Client: The target is a Fido domain-containing protein from Enterococcus.

Target sequence: MTIYLSEKQIIKMNVVLIKSQTPNEEIGLRDPSGLAMAVKQPQQIVFSKELYPSMEEKAAILLINLIKKHPFHNANKRTAFMATDVFFKLNHYETFFEQNQTIAFLVHIAKYDENKFDTLKRSTSDYLRKYTRKS

Starting minibinder: MKEYTLEDFKKLLEKVREKYGEEAAEVLKDEMEEAIKEPPEDFIVLALIVEFLLDNKPIIKKL

In silico complex, binder last:
Amino acid sequence: MTIYLSEKQIIKMNVVLIKSQTPNEEIGLRDPSGLAMAVKQPQQIVFSKELYPSMEEKAAILLINLIKKHPFHNANKRTAFMATDVFFKLNHYETFFEQNQTIAFLVHIAKYDENKFDTLKRSTSDYLRKYTRKS
Amino acid sequence: MKEYTLEDFKKLLEKVREKYGEEAAEVLKDEMEEAIKEPPEDFIVLALIVEFLLDNKPIIKKL
């Protein structure tokens, strides 16, 4: 059974990242409903079936929404990266994300055309699958 | 699920102090004290947060 992250846990990630790396940045939620949606989507059920059945699909929709919905004032991409890494490890996966490569991929997500969302979901899932392994 | 003891977390916290300084370590110590009052998975998530910070370089530039 998949262990999901809560809003409180993701807020904690954002706070810790800012205080440890960029303490002069404002802490806070810009869009609380956007955070709630991002947290909820990975576990969405439609017609008694998981909308995102695989771990990489669940993690991909979480990652994309944290970036696209921009729920925090600062550190949205850093929070999204950490949340993704923690989500996999919490669910008994190992991660092998190279930091510079992954940051570049997150920037790509942020700039990607939202009219092609299915393509973005697939490419993001593929990236995550490539750099994770079930333990 | 990986199991973390308080002693495991103390070791992680000392590594954070070395890498990021006293203020960062105190923030994480305060978060740990709050996590003890919450469900056990919060403590595990906090430990994984700390491991992320130790495994990766600070991302200071605006993305």

Consultant: All structures and binding effects here are predictions from modelled interfaces, not measurements.

Client: Is the binder with A35L, in its second helix, likely to gain or lose affinity?

Consultant: Likely neither; predicted affinity holds. Neither alanine nor leucine keeps steady contact with the target, so the added bulk apparently has nothing to grip. The starting sequence remains the working design.

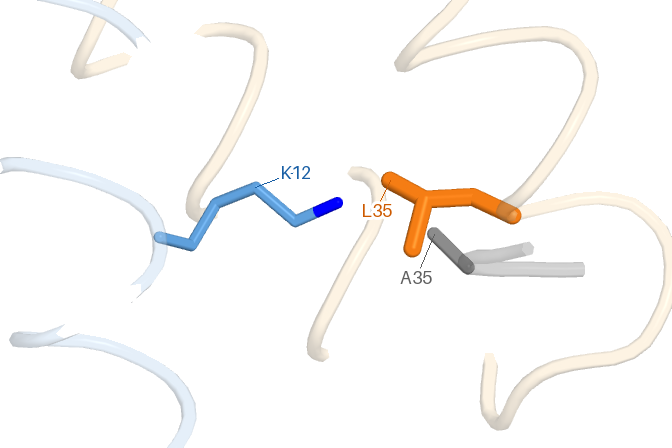
A35L near target K12, with the old side chain gray, the new one orange and target residues blue. Dashes in these pictures mark polar contacts in a single prediction; the text counts only contacts that most of the models share.

Client: Does I44V, in the third helix, cost us any binding?

Consultant: No predicted cost, and no gain. Both side chains only graze target L90, so the missing carbon probably contributed little. I44 stays.

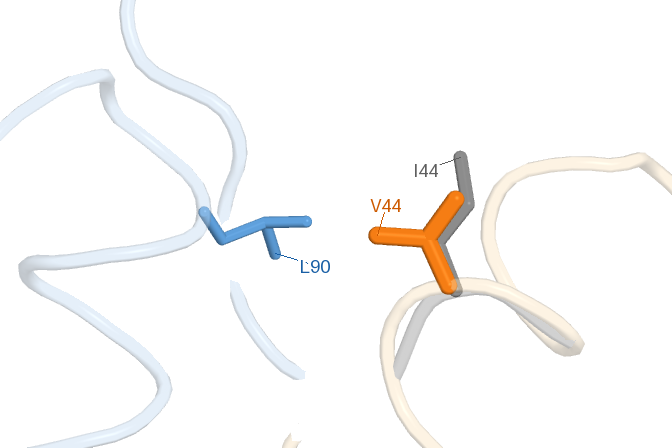
I44V beside target L90.

Client: Is L48Q, in the same helix, deleterious?

Consultant: No, it is predicted to be neutral. Leucine rests against target V86, K89 and L90, while glutamine keeps the first two and loses L90. This largely hydrophobic patch seems to tolerate a polar side chain of similar size. We keep L48.

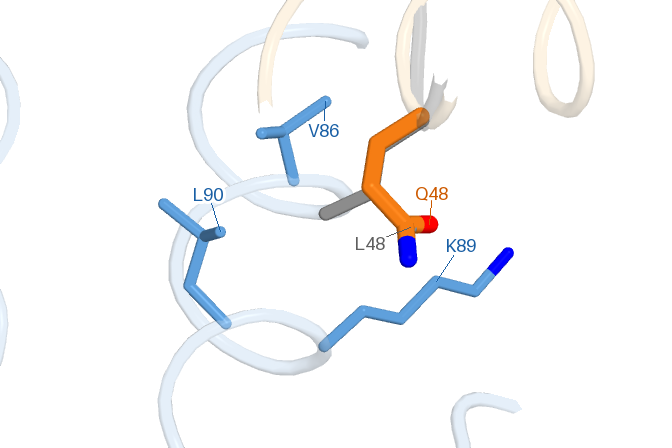
L48Q with target V86, K89 and L90.

Client: Which binds more tightly, the L28Y candidate or the working design?

Consultant: Neither; the predictions look equivalent. From the second helix, leucine lies against target V16. Tyrosine does too, and also reaches target S20 with a hydrogen bond. That bond may merely replace one to water, and the mutation is not retained.

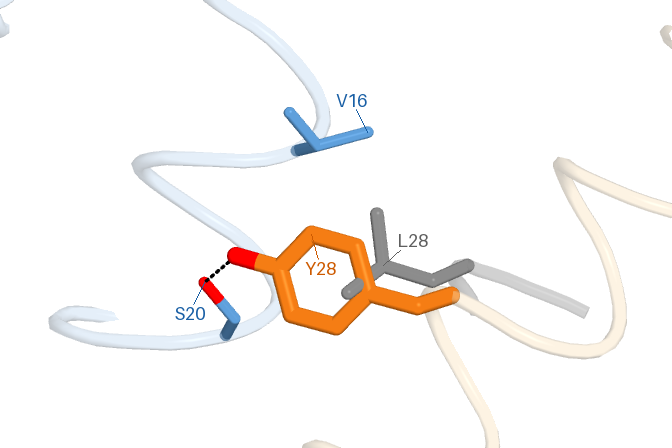
L28Y with target V16 and S20.

Client: Would you classify F52T as affinity-enhancing, affinity-reducing or neutral?

Consultant: Affinity-enhancing, by prediction. In the third helix, phenylalanine contacts target F81, M82 and D85. Threonine gives up F81, keeps the others and hydrogen-bonds to D85. Meanwhile, binder N56 settles against target F81, and binder E31 and D55 form salt bridges with target K19 and K89, respectively. A compact side chain may let the helix seat better. F52T enters the working design.

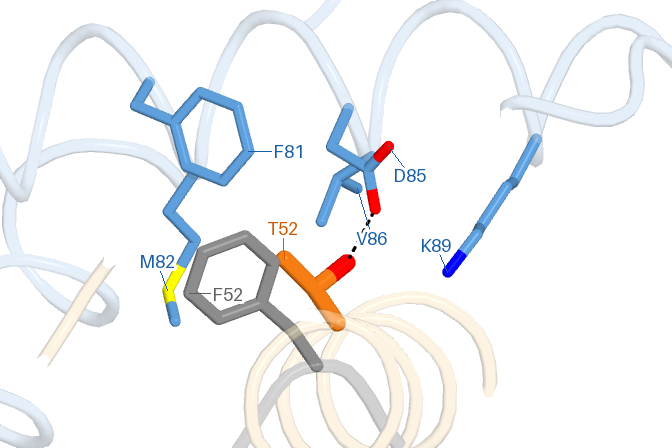
F52T with target F81, M82, D85, V86 and K89.

Client: Any binding penalty from T52N?

Consultant: Yes, a large predicted penalty. Asparagine still touches target M82 and hydrogen-bonds to target D85, but no longer nestles against the latter. Both recently gained salt bridges disappear, as does binder L53's contact with target M82. The hydrogen bond alone is evidently insufficient; threonine's branched shape and methyl group probably matter too. T52 stays.

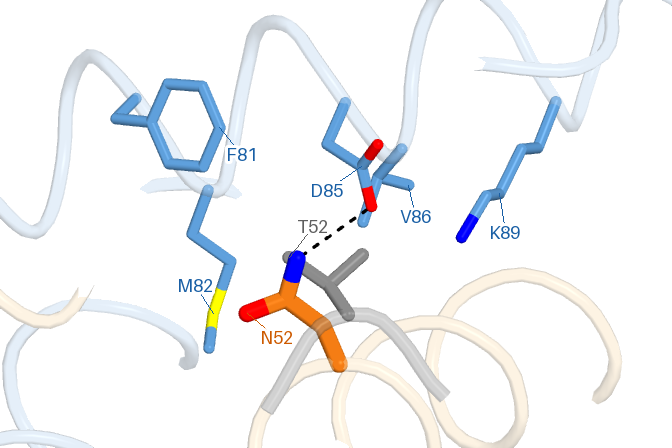
T52N with target F81, M82, D85, V86 and K89.

Client: Is I49M likely to gain or lose affinity?

Consultant: Likely to gain, by a large predicted margin. Isoleucine, in the third helix, sits against target M13 and M82. Methionine keeps both and extends to target K12. Its longer, flexible chain may follow this surface better, although that modest contact change hardly explains so large an effect. M49 joins the working design.

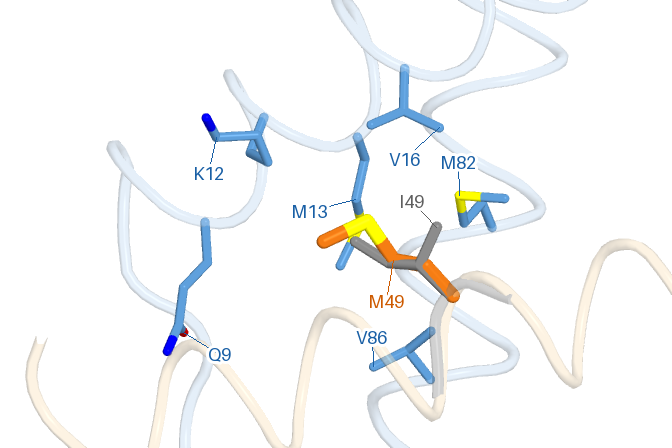
I49M amid target Q9, K12, M13, V16, M82 and V86.

Client: Do P58G and K61D together cost us anything?

Consultant: No, predicted binding improves. Near the end of the third helix, proline leans on target Q99, whereas glycine only brushes target Q99 and I103. Aspartate preserves lysine's hydrogen bond to target Q21, and binder I60 gains contact with target R78. Removing proline might relax the backbone, or a negative charge might suit a region containing target K77 and R78. Neither mutation can be credited separately, and both are carried forward.

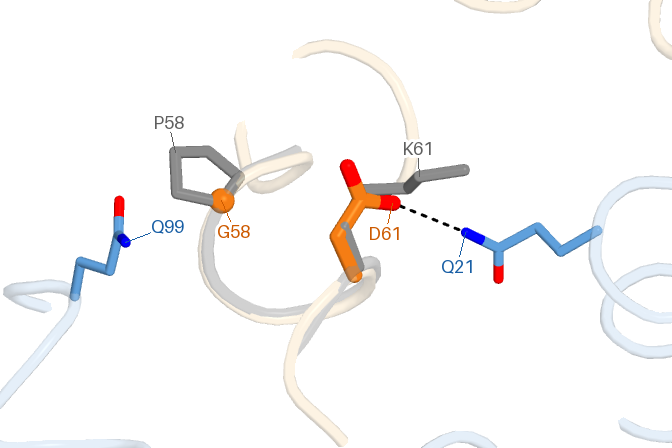
P58G and K61D with target Q21 and Q99.

Client: Is N56Y deleterious?

Consultant: No, it looks neutral in the prediction. Asparagine contacts target F81. Tyrosine adds target D85 and F97, and hydrogen-bonds to target T95 and the backbone from T95 through F97. However, binder I59 loses target F97, and binder M49 loses a contact it now has with target V16. Gains and losses may cancel, and N56 stays.

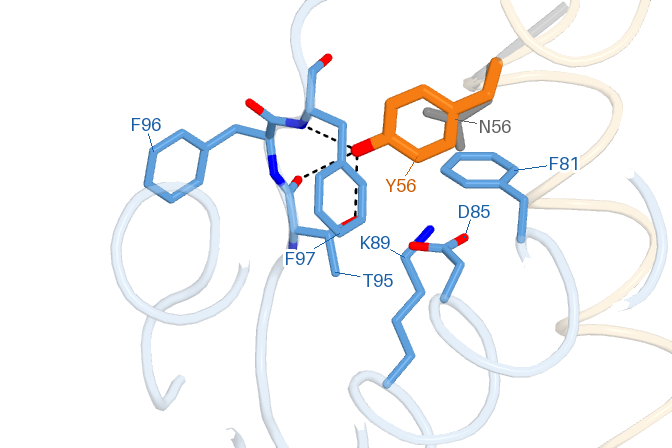
N56Y with target F81, D85, K89, T95, F96 and F97.

Client: Compare the D55S candidate with the working design: which binds more tightly?

Consultant: Neither, as modelled. Aspartate forms a salt bridge with target K89, while serine has no lasting contact. Surface salt bridges often yield little because water also satisfies the charges, which may apply here. We retain D55.

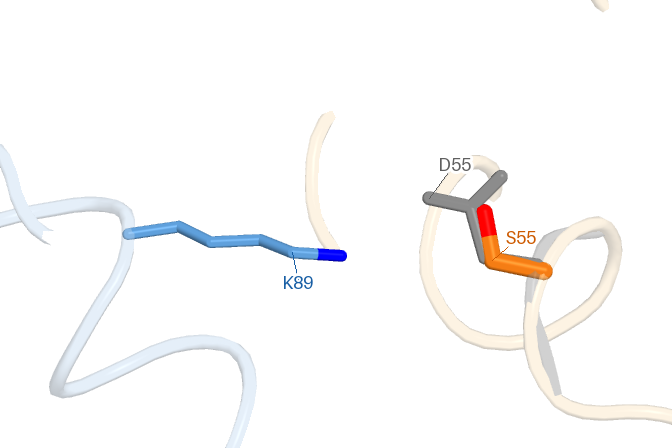
D55S near target K89.

Client: How would you classify L53K?

Consultant: As affinity-reducing in the prediction. Leucine, in the third helix, lies against target M82. Lysine trades that for a hydrogen bond to target S20. Binder M49 also loses target V16, and binder T52 loses its current contact with target F81. A polar bond seems poor compensation for this hydrophobic packing, so L53 stays.

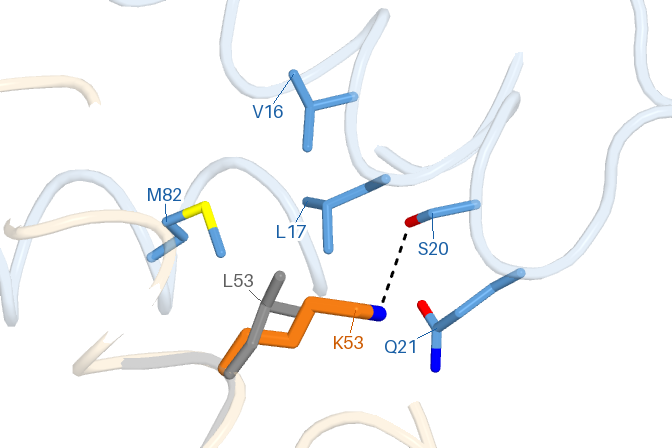
L53K with target V16, L17, S20, Q21 and M82.

Client: Any penalty from I60L?

Consultant: None predicted, and no bonus either. Both isomers contact target R78 and F81. Leucine also reaches target L17, while binder I59 and L63 lose target F97 and F81, respectively. Either hydrophobic shape seems adequate, and we keep I60.

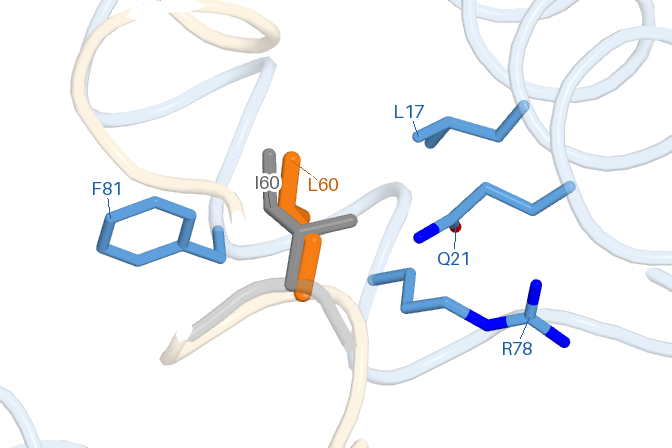
I60L with target L17, Q21, R78 and F81.

Client: Is N56Y combined with K62R likely to gain or lose affinity?

Consultant: Likely neither; computed affinity holds. Tyrosine repeats its earlier contacts, with the same losses nearby. Arginine, at the end of the third helix, keeps lysine's contact with target I103 and adds a hydrogen bond to target N100. The pair is not adopted.

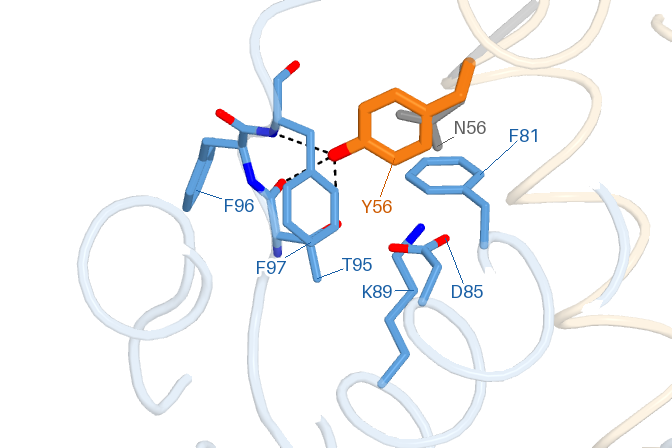
The N56Y site of this candidate, with target F81, D85, K89, T95, F96 and F97.

Client: Does K62R alone cost us anything?

Consultant: No; binding is expected to hold. Both long side chains can lay their carbon stems against target I103, and arginine's bond to target N100 brings no evident benefit. K62 remains.

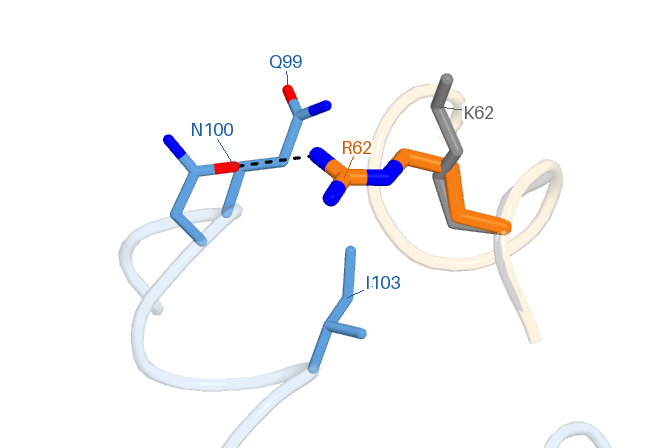
K62R with target Q99, N100 and I103.

Client: Is I60L together with K62R deleterious?

Consultant: No, the pair is predicted to be neutral. Leucine again adds target L17 and arginine target N100, with the original contacts at both positions intact. Combining them reveals no hidden benefit, so the working design stands.

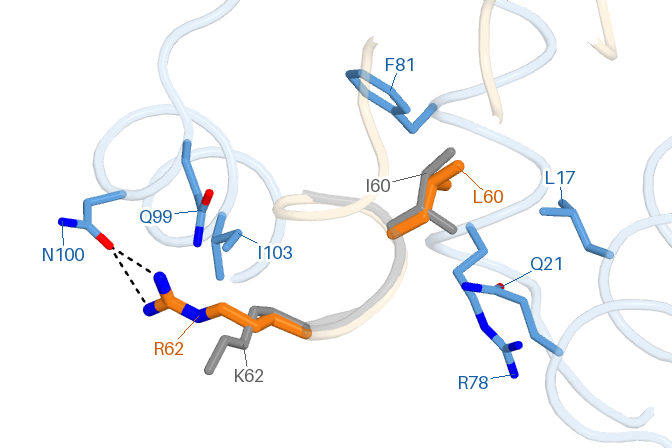
I60L and K62R with target L17, Q21, R78, F81, Q99, N100 and I103.

Client: Which binds more tightly, the M49I candidate or the working design?

Consultant: Neither; they are predicted to be equivalent. Isoleucine keeps target M13 and M82 but gives up target K12 and V16, and binder T52 loses target F81. The contacts don't explain why reversing an earlier large gain costs nothing. P58G and K61D have arrived since, so methionine's advantage may depend on context, or may have been overestimated. M49 stays.

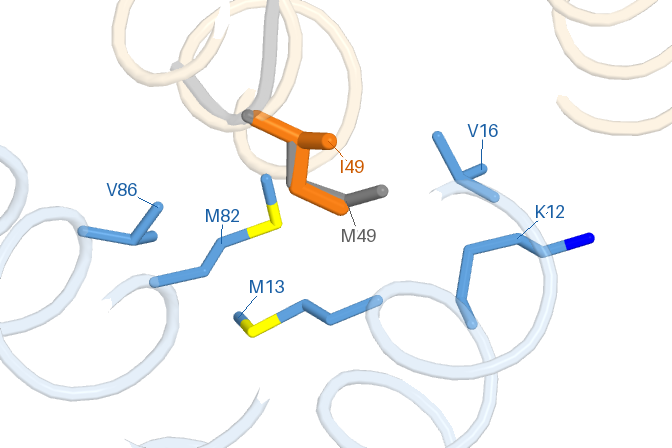
M49I with target K12, M13, V16, M82 and V86.

Client: Which design comes out best overall?

Consultant: The one carrying I49M, F52T, P58G and K61D. Its predicted binding is far better than the starting design's, and its interface is modelled with confidence.

Final sequence: MKEYTLEDFKKLLEKVREKYGEEAAEVLKDEMEEAIKEPPEDFIVLALMVETLLDNKGIIDKL

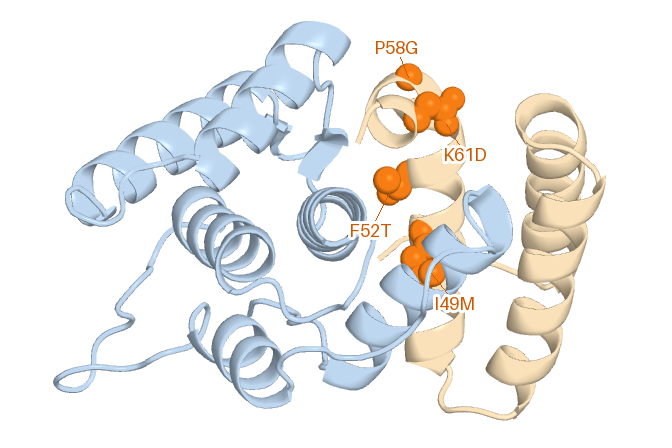
The final complex, with the target pale blue, the binder pale orange and side chains that differ from the start as orange spheres.

Client: What does this target want from a binder?

Consultant: The predictions favor a largely hydrophobic face on the binder's third helix. Binder V45, L48, M49 and L53 cover a patch that includes target M13, V16, M82, V86 and L90. Methionine or isoleucine can serve at binder position 49, and leucine suits 53. At 52, compact threonine is preferred, combining packing with a hydrogen bond to target D85.

Farther along, hydrophobic binder I59, I60 and L63 gather around target F81, with leucine also acceptable at 60. Glycine at 58 and aspartate at 61 are favored as a pair. Binder E31, E38 and D42 pair with target K12 or K8, though no mutation tests their importance.

The predictions argue against asparagine at 52, a return to phenylalanine there, and lysine at 53. Extra hydrogen bonds from binder positions 28, 56 and 62 bring no predicted gain, and the salt bridge from 55 appears dispensable. What they favor is preserving the central packing around target M82 ahead of adding contacts at the edges.